Antibody mutations against phosphoribosylglycinamide formyltransferase 1

The target was phosphoribosylglycinamide formyltransferase 1: MRILSPEFIKKFKNRILNIHPSILPAFPGLDAQRQAIESGASHSGCTVHFVDEGVDTGPILVQETVKIKNDDTEETLSKRILAKEHKAYPEAVRLIAEKKISVVGRKVKILS

The starting antibody Fv, numbered sequentially along each chain, was: VH: EVQLVQSGAEVKKPGASVKVSCKASGYTSTSYFMYWVRQAPGQGLEWIGEIYSYNGKTNFNEKFKSRATLTVDTSTSTAYLELSSLRSEDTAVYYCARSSRNRYWGQGTLVTVSS VL: DIQMTQSPSSLSASVGDRVTITCKASQNIVGFLAWFQQKPGKAPKGLIRSADILQSGVPSRFSGSGSGTDFTLTISSLQPEDFATYYCQQSLAPPKTFGQGTKVEIK

Computed backbone of the complex, before any changes:
């Protein structure tokens, strides 16, 4: 994945989406599923957020949670999270397309 | 069963540095989070930071970020906390702790900073 | 930073009493909450991880509950060995802060 420049991110503020396989702000960056398992966490999930200049720090639009099972591996957890990503990302895109998003500071408000 | 054994008590002067070791014994995985926590006399627990042994990534309480260094030597299963520019307020028991389905804690290392 | 507030700061109770300690997070931490027990002169010991999962070797009289911002540790029948200070800790976001502690004294 190509690293986006600060100038590009500023120009497209609140216009670039990313989906991350954790419940942000937990487990940002690479190897999120490994981190979740090795930390002993009971939950993980996925987060759709706007990209900002930090790593996985932009305003959050949609989150979906999954429970981590005692016998989970990185592979089995990733598969369970992926199923939630397939719901979360389209929902975030739909909300944006329907103009139901308002960004106030670092928080997203869903408009009815 | 994992056991964490820390280095012995230390007495330091203001301005010095201290390096506390935390060695794991027993069965351990190749990757883990090692947490560092301190407790001043009569006070509660204060989180200092953590290091992920898989890639060396650290997170710090901002209070300590400029003075604390966390490292791991995987060949000896030993984690280290180094704290520089010591002040009397740094007098505390320092703990390492390892996260898994059970939390494992070291026995603690008393660091006394006195003039 | 996420602040963790415990209530009460201290309590006195008799053997056999039901004891409840609460922990409130300044923002939603989902279930990223652990409980620890610390006896004088000793390192902390894990009791509960992930809000409600009892750690291995911990007596069944200990239980945890809650999600979001409000969490509870319960000791169903207090024993003499439960004299200690109890801490909650959030692990959602650095700094992974602790509550200020709750001292439990046996009458």
């Amino acid at each position: 994945m190509r690293i986006l420049s600060p100038e590009f991110i500023k120009k497209f503020k609140n216009r670039i989406l990313n989906i991350h396989p954790s419940i942000l702000p937990a487990f940002p960056g690479l190897d999120a599923q490994r981190q979740a398992i090795e930390s002993g966490a009971s939950h993980s999930g996925c987060t759709v957020h706007f990209v900002d200049e930090g790593v996985d720090t932009g305003p959050i639009l949609v989150q979906e949670t999954v429970k981590i099972k005692n016998d989970d591996t990185e592979e089995t957890l990733s598969k369970r999270i992926l199923a939630k990503e397939h719901k979360a990302y389209p929902e975030a895109v739909r909300l944006i397309a329907e103009k139901k998003i308002s960004v106030v500071g670092r928080k997203v408000k869903i408009l009815s | 069963e994992v056991q964490l054994v820390q280095s012995g008590a230390e007495v330091k002067k203001p301005g010095a540095s201290v390096k506390v070791s935390c060695k794991a014994s027993g069965y351990t995985s190749t990757s883990y989070f090692m947490y560092w926590v301190r407790q001043a006399p009569g006070q509660g627990l204060e989180w200092i930071g953590e290091i992920y042994s898989y890639n060396g990534k650290t997170n710090f309480n901002e209070k300590f970020k400029s003075r604390a260094t966390l490292t791991v030597d995987t060949s000896t299963s030993t984690a280290y906390l180094e704290l520089s520019s010591l002040r009397s307020e740094d007098t505390a028991v320092y703990y390492c702790a390892r996260s898994s389905r059970n939390r494992y804690w070291g026995q603690g290392t008393l660091v006394t900073v006195s003039s | 930073d996420i602040q963790m507030t415990q209530s009460p700061s201290s309590l006195s109770a008799s053997v056999g009493d039901r004891v409840t300690i609460t922990c409130k997070a300044s923002q939603n931490i989902v279930g990223f909450l652990a409980w620890f027990q610390q006896k004088p002169g000793k390192a902390p010991k894990g009791l509960i991880r992930s809000a409600d999962i009892l750690q291995s070797g911990v007596p069944s009289r200990f239980s945890g509950s809650g999600s979001g911002t409000d969490f509870t540790l319960t000791i169903s029948s207090l024993q003499p060995e439960d004299f200690a200070t109890y801490y909650c800790q959030q692990s959602l976001a650095p700094p992974k802060t602790f509550g200020q502690g709750t001292k439990v004294e046996i009458k």

Every structure and every effect on binding was predicted by computation, and none was measured.

The first candidate had glycine in place of light-chain Phe32, in CDR-L1, and was expected to reduce affinity. The phenyl ring had rested on target Ala26 and Phe27. Glycine offered only a backbone hydrogen bond to target Ser42, and light-chain Leu92 lost its hold on target Pro25 and Ala26. The ring probably helped seat the light chain on this nonpolar loop.

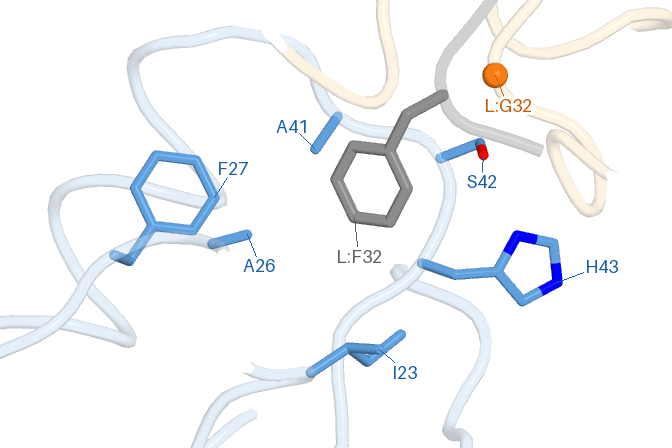
Light-chain Phe32 (gray) is replaced by glycine (orange), with target Ile23, Ala26, Phe27, Ala41, Ser42 and His43 in blue. These views use one predicted model apiece and draw its polar contacts as dashes; the discussion ignores those that don't recur across predictions.

Arginine in place of light-chain Leu92, in CDR-L3, was expected to reduce affinity sharply. Leucine had lain against target Pro25, its backbone hydrogen-bonded to that of Ala26. With arginine, the complex could not be modelled reliably, perhaps because a charged group is costly to bury in nonpolar surroundings. The starting design remained the incumbent.

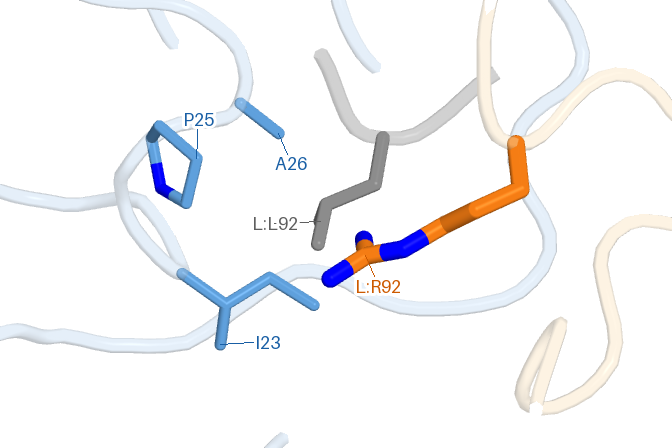
Arginine replaces light-chain Leu92, shown with target Ile23, Pro25 and Ala26.

Phenylalanine in place of light-chain Leu92 was expected to enhance affinity, and this candidate became the incumbent. Although the backbone hydrogen bond was absent, the ring spread across target Ile23, Pro25 and Ala26, while light-chain Val30 and Phe32 gained contact with target His43. A broader hydrophobic face apparently suited the loop.

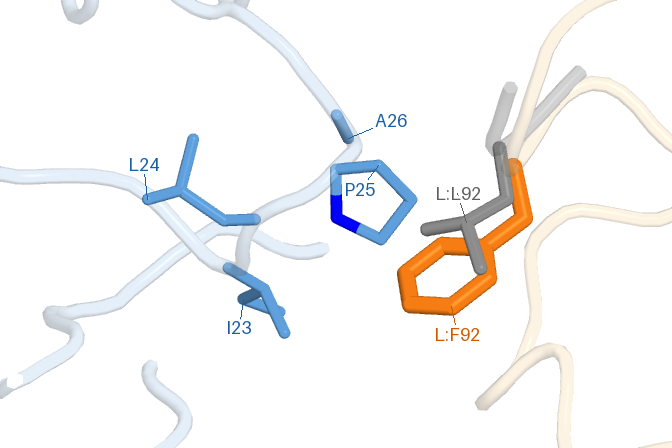
Phenylalanine replaces light-chain Leu92 beside target Ile23, Leu24, Pro25 and Ala26.

With alanine in place of heavy-chain Tyr54, in CDR-H2, affinity was expected to fall. Tyrosine had leaned on Arg34 in a target helix, whereas alanine made no lasting contact. A methyl group was presumably too short to reach.

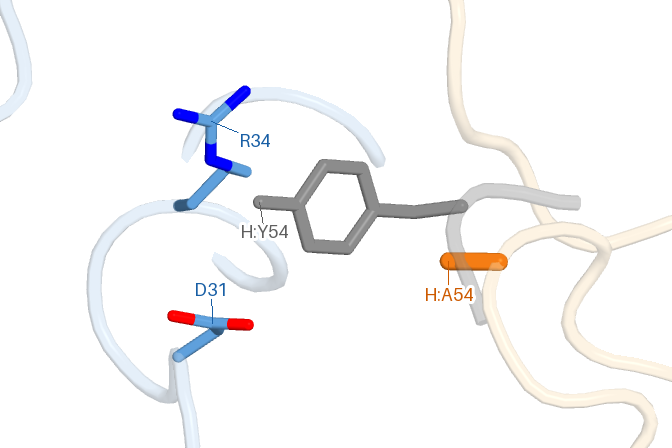
Alanine replaces heavy-chain Tyr54, shown with target Asp31 and Arg34.

Leucine in place of heavy-chain Phe33, in CDR-H1, left predicted affinity about the same. Phenylalanine had covered Gln35 and Ser39 of the target helix, and leucine retained only Ser39. Among other shifts, heavy-chain Tyr54 gained a hydrogen bond to target Asp31, while heavy-chain Tyr52 traded its bond to target Glu38 for packing. The mutation was not kept.

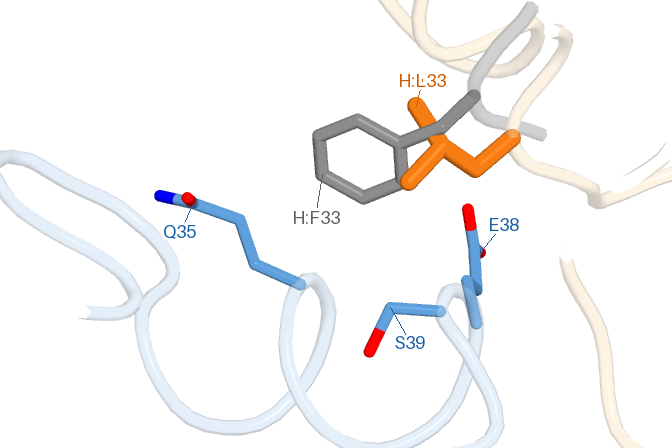
Leucine replaces heavy-chain Phe33 near target Gln35, Glu38 and Ser39.

Proline in place of light-chain Val30, in CDR-L1, was expected to make little difference to affinity. Valine had contacted target Ile23 and His43, whereas proline merely grazed Ile23. Those contacts may have mattered little, or a new one between light-chain Phe92 and target Leu24 may have compensated. Valine stayed.

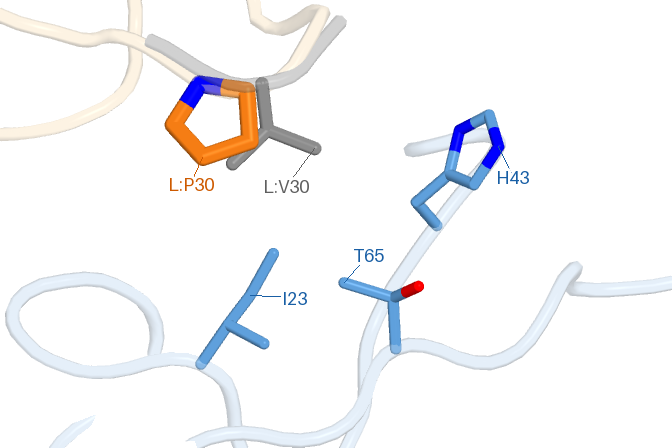
Proline replaces light-chain Val30 near target Ile23, His43 and Thr65.

Glycine in place of light-chain Phe92 was expected to reduce affinity greatly. The ring that had covered target Ile23, Pro25 and Ala26 was gone, and no dependable binding arrangement emerged. Together with the arginine result, this suggested that the position needed a side chain both bulky and nonpolar.

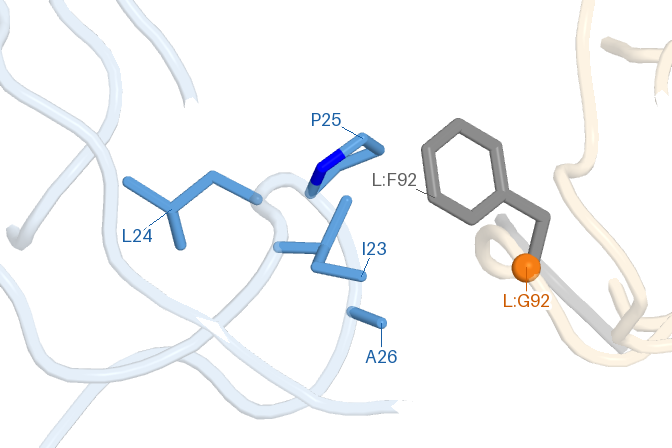
Glycine replaces light-chain Phe92, shown with target Ile23, Leu24, Pro25 and Ala26.

A candidate with leucine in place of heavy-chain Tyr52, in CDR-H2, was expected to have reduced affinity. Tyrosine had pressed against target Gln35 and hydrogen-bonded to Glu38. Leucine, lacking both ring and hydroxyl, only brushed Gln35, so either loss could have contributed.

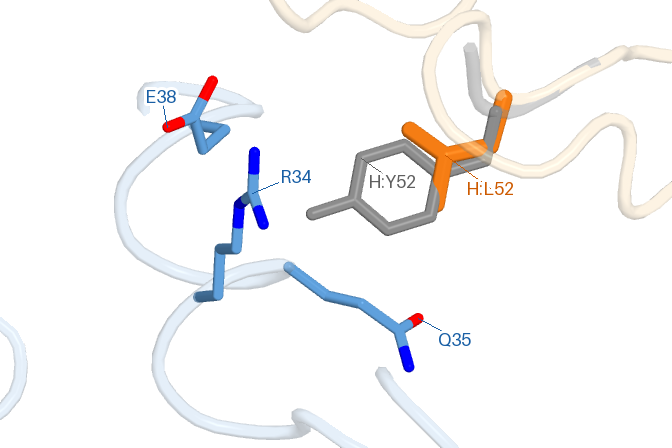
Leucine replaces heavy-chain Tyr52 near target Arg34, Gln35 and Glu38.

Aspartate in place of heavy-chain Ser31, in CDR-H1, was expected to reduce affinity. Serine had hydrogen-bonded to target Glu38. Aspartate formed a salt bridge with target Arg34 but brought its negative charge up against Glu38, which also lost its bond to heavy-chain Tyr52. Repulsion and lost hydrogen bonding probably outweighed the new ion pair.

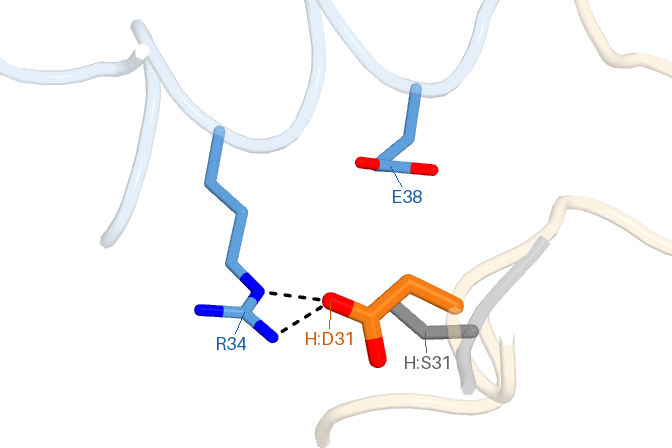
Aspartate replaces heavy-chain Ser31 beside target Arg34 and Glu38.

With glycine in place of heavy-chain Ser100, in CDR-H3, an enhancement of affinity was expected. Serine had only skimmed target Glu38, Ser39 and Gly40, where the helix ended. Glycine made a main-chain hydrogen bond to the backbone of Ser39, plausibly because its flexibility and small size allowed a closer approach. The mutation joined light-chain Phe92 in the incumbent.

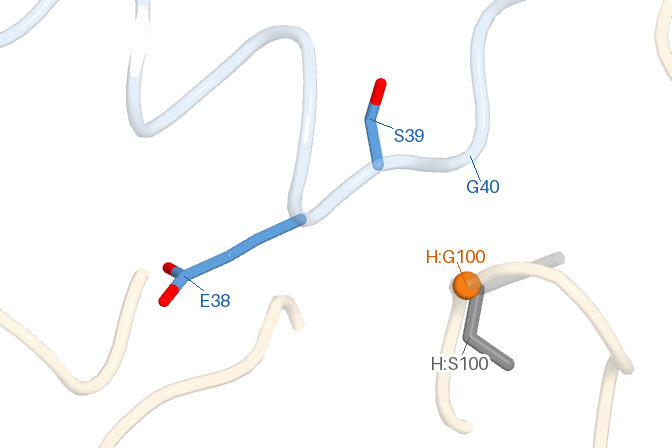
Glycine replaces heavy-chain Ser100 near target Glu38, Ser39 and Gly40.

Phenylalanine in place of light-chain Val30 was expected to leave affinity essentially unchanged. In this incumbent, valine scarcely reached target Ile23, while the ring settled on both Ile23 and Thr65. The added contact brought no evident benefit, and the mutation was set aside.

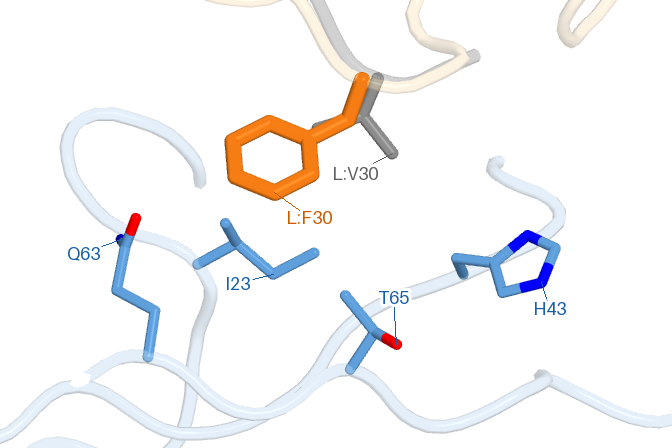
Phenylalanine replaces light-chain Val30 near target Ile23, His43, Gln63 and Thr65.

Leucine in place of heavy-chain Phe33, now alongside heavy-chain Gly100, was expected to reduce affinity. As before, leucine kept target Ser39 but gave up Gln35, and heavy-chain Tyr52 lost its hydrogen bond to target Glu38. New contacts appeared elsewhere, and the pattern did not explain why a previously neutral mutation now carried a cost.

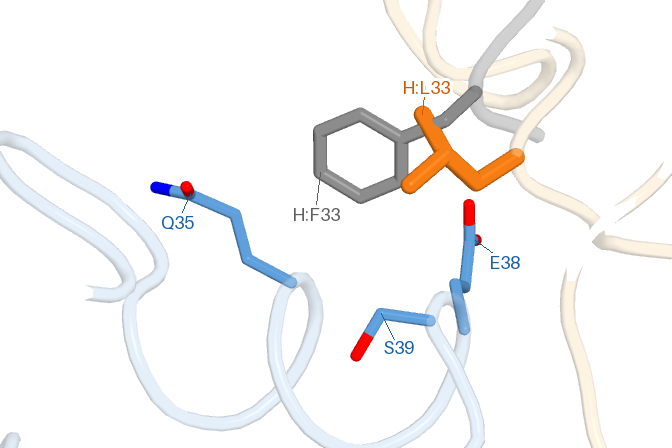
Leucine replaces heavy-chain Phe33 beside target Gln35, Glu38 and Ser39.

For glutamine in place of heavy-chain Arg101, in CDR-H3, no appreciable change in affinity was expected. Both residues hydrogen-bonded to the backbone of target Asn70, though only arginine also nestled against it. Heavy-chain Gly100 lost its bond to target Ser39, while neighbouring Ser99 gained contacts with target Glu38 and Ser39. The positive charge seemed dispensable, but the incumbent stood.

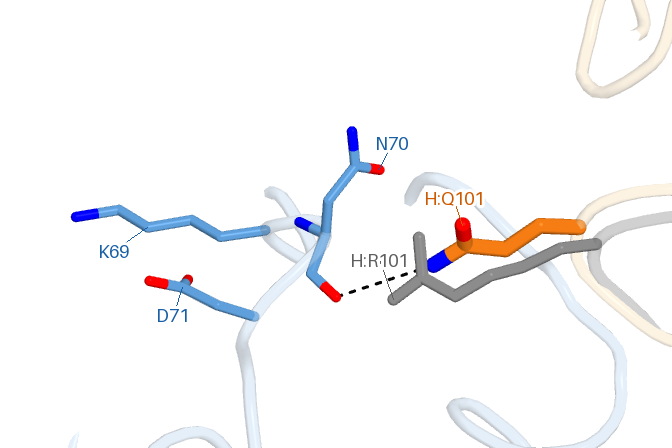
Glutamine replaces heavy-chain Arg101 near target Lys69, Asn70 and Asp71.

Arginine in place of heavy-chain Tyr54 was expected to reduce affinity. In the incumbent, tyrosine lay against target Asp31 and Arg34. The new arginine formed a salt bridge with Asp31 but also sat against the positively charged Arg34. A neutral ring apparently suited this patch of mixed charge better.

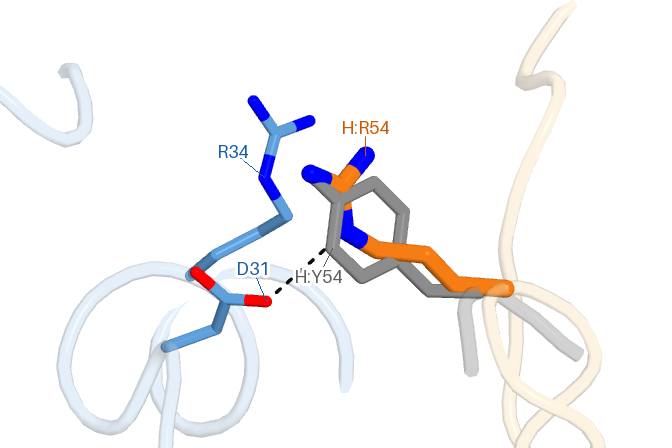
Arginine replaces heavy-chain Tyr54 beside target Asp31 and Arg34.

Threonine in place of light-chain Gly31, in CDR-L1, was expected to enhance affinity. Glycine had made no persistent contact, whereas threonine hydrogen-bonded to target Ser42 and His43 and fitted against the histidine. A short side chain bearing both a hydroxyl and a methyl group likely matched this polar spot. The candidate became the incumbent.

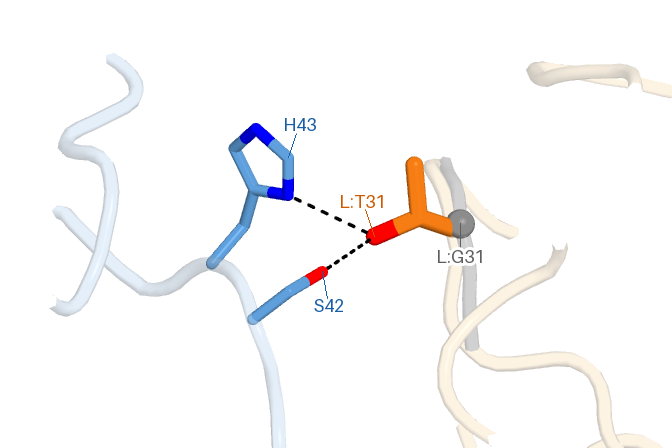
Threonine replaces light-chain Gly31 beside target Ser42 and His43.

Leucine in place of light-chain Ile53, in CDR-L2, left expected affinity much as it was and was not adopted. Each isomer made only glancing contact with target Ser42, consistent with a position at the rim of the interface.

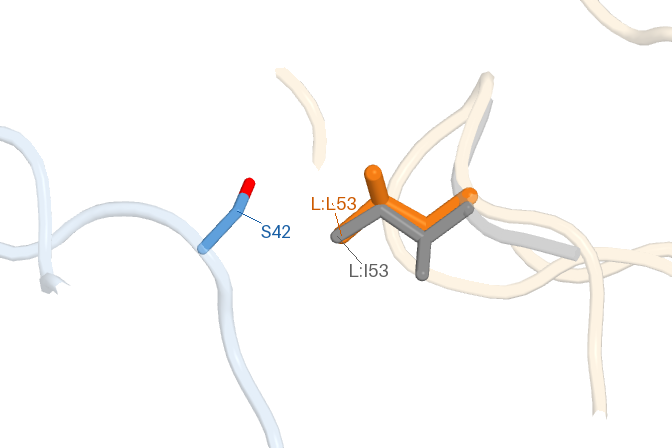
Leucine replaces light-chain Ile53 near target Ser42.

The best design overall combined light-chain Phe92, heavy-chain Gly100 and light-chain Thr31. Its interface was modelled with confidence, and its predicted affinity was far higher than that of the starting antibody.

Its sequence was: VH: EVQLVQSGAEVKKPGASVKVSCKASGYTSTSYFMYWVRQAPGQGLEWIGEIYSYNGKTNFNEKFKSRATLTVDTSTSTAYLELSSLRSEDTAVYYCARSGRNRYWGQGTLVTVSS VL: DIQMTQSPSSLSASVGDRVTITCKASQNIVTFLAWFQQKPGKAPKGLIRSADILQSGVPSRFSGSGSGTDFTLTISSLQPEDFATYYCQQSFAPPKTFGQGTKVEIK

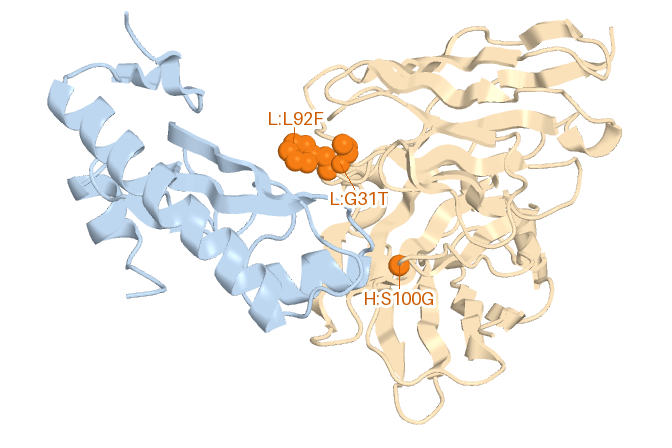
The whole final complex shows the target in pale blue, the antibody in pale orange and the side chains that differ from the start as orange spheres.

Against this target, the predictions favored large nonpolar side chains over the loop from Ile23 to Phe27, best supplied by phenylalanine at light-chain positions 32 and 92. Along the target helix and nearby Asp31, they favored aromatic rings at heavy-chain positions 33, 52 and 54, with the neutral hydroxyls of heavy-chain Ser31 and Tyr52 bonding to target Glu38. They also preferred glycine at heavy-chain position 100, to meet the backbone of target Ser39, and threonine at light-chain position 31, to engage target Ser42 and His43. Light-chain positions 30 and 53 and heavy-chain position 101 tolerated the replacements tried. The changes to avoid, by these predictions, were trading the interface rings for smaller side chains, adding a salt bridge that put like charges together at target Arg34 or Glu38, and above all placing arginine or glycine at light-chain position 92.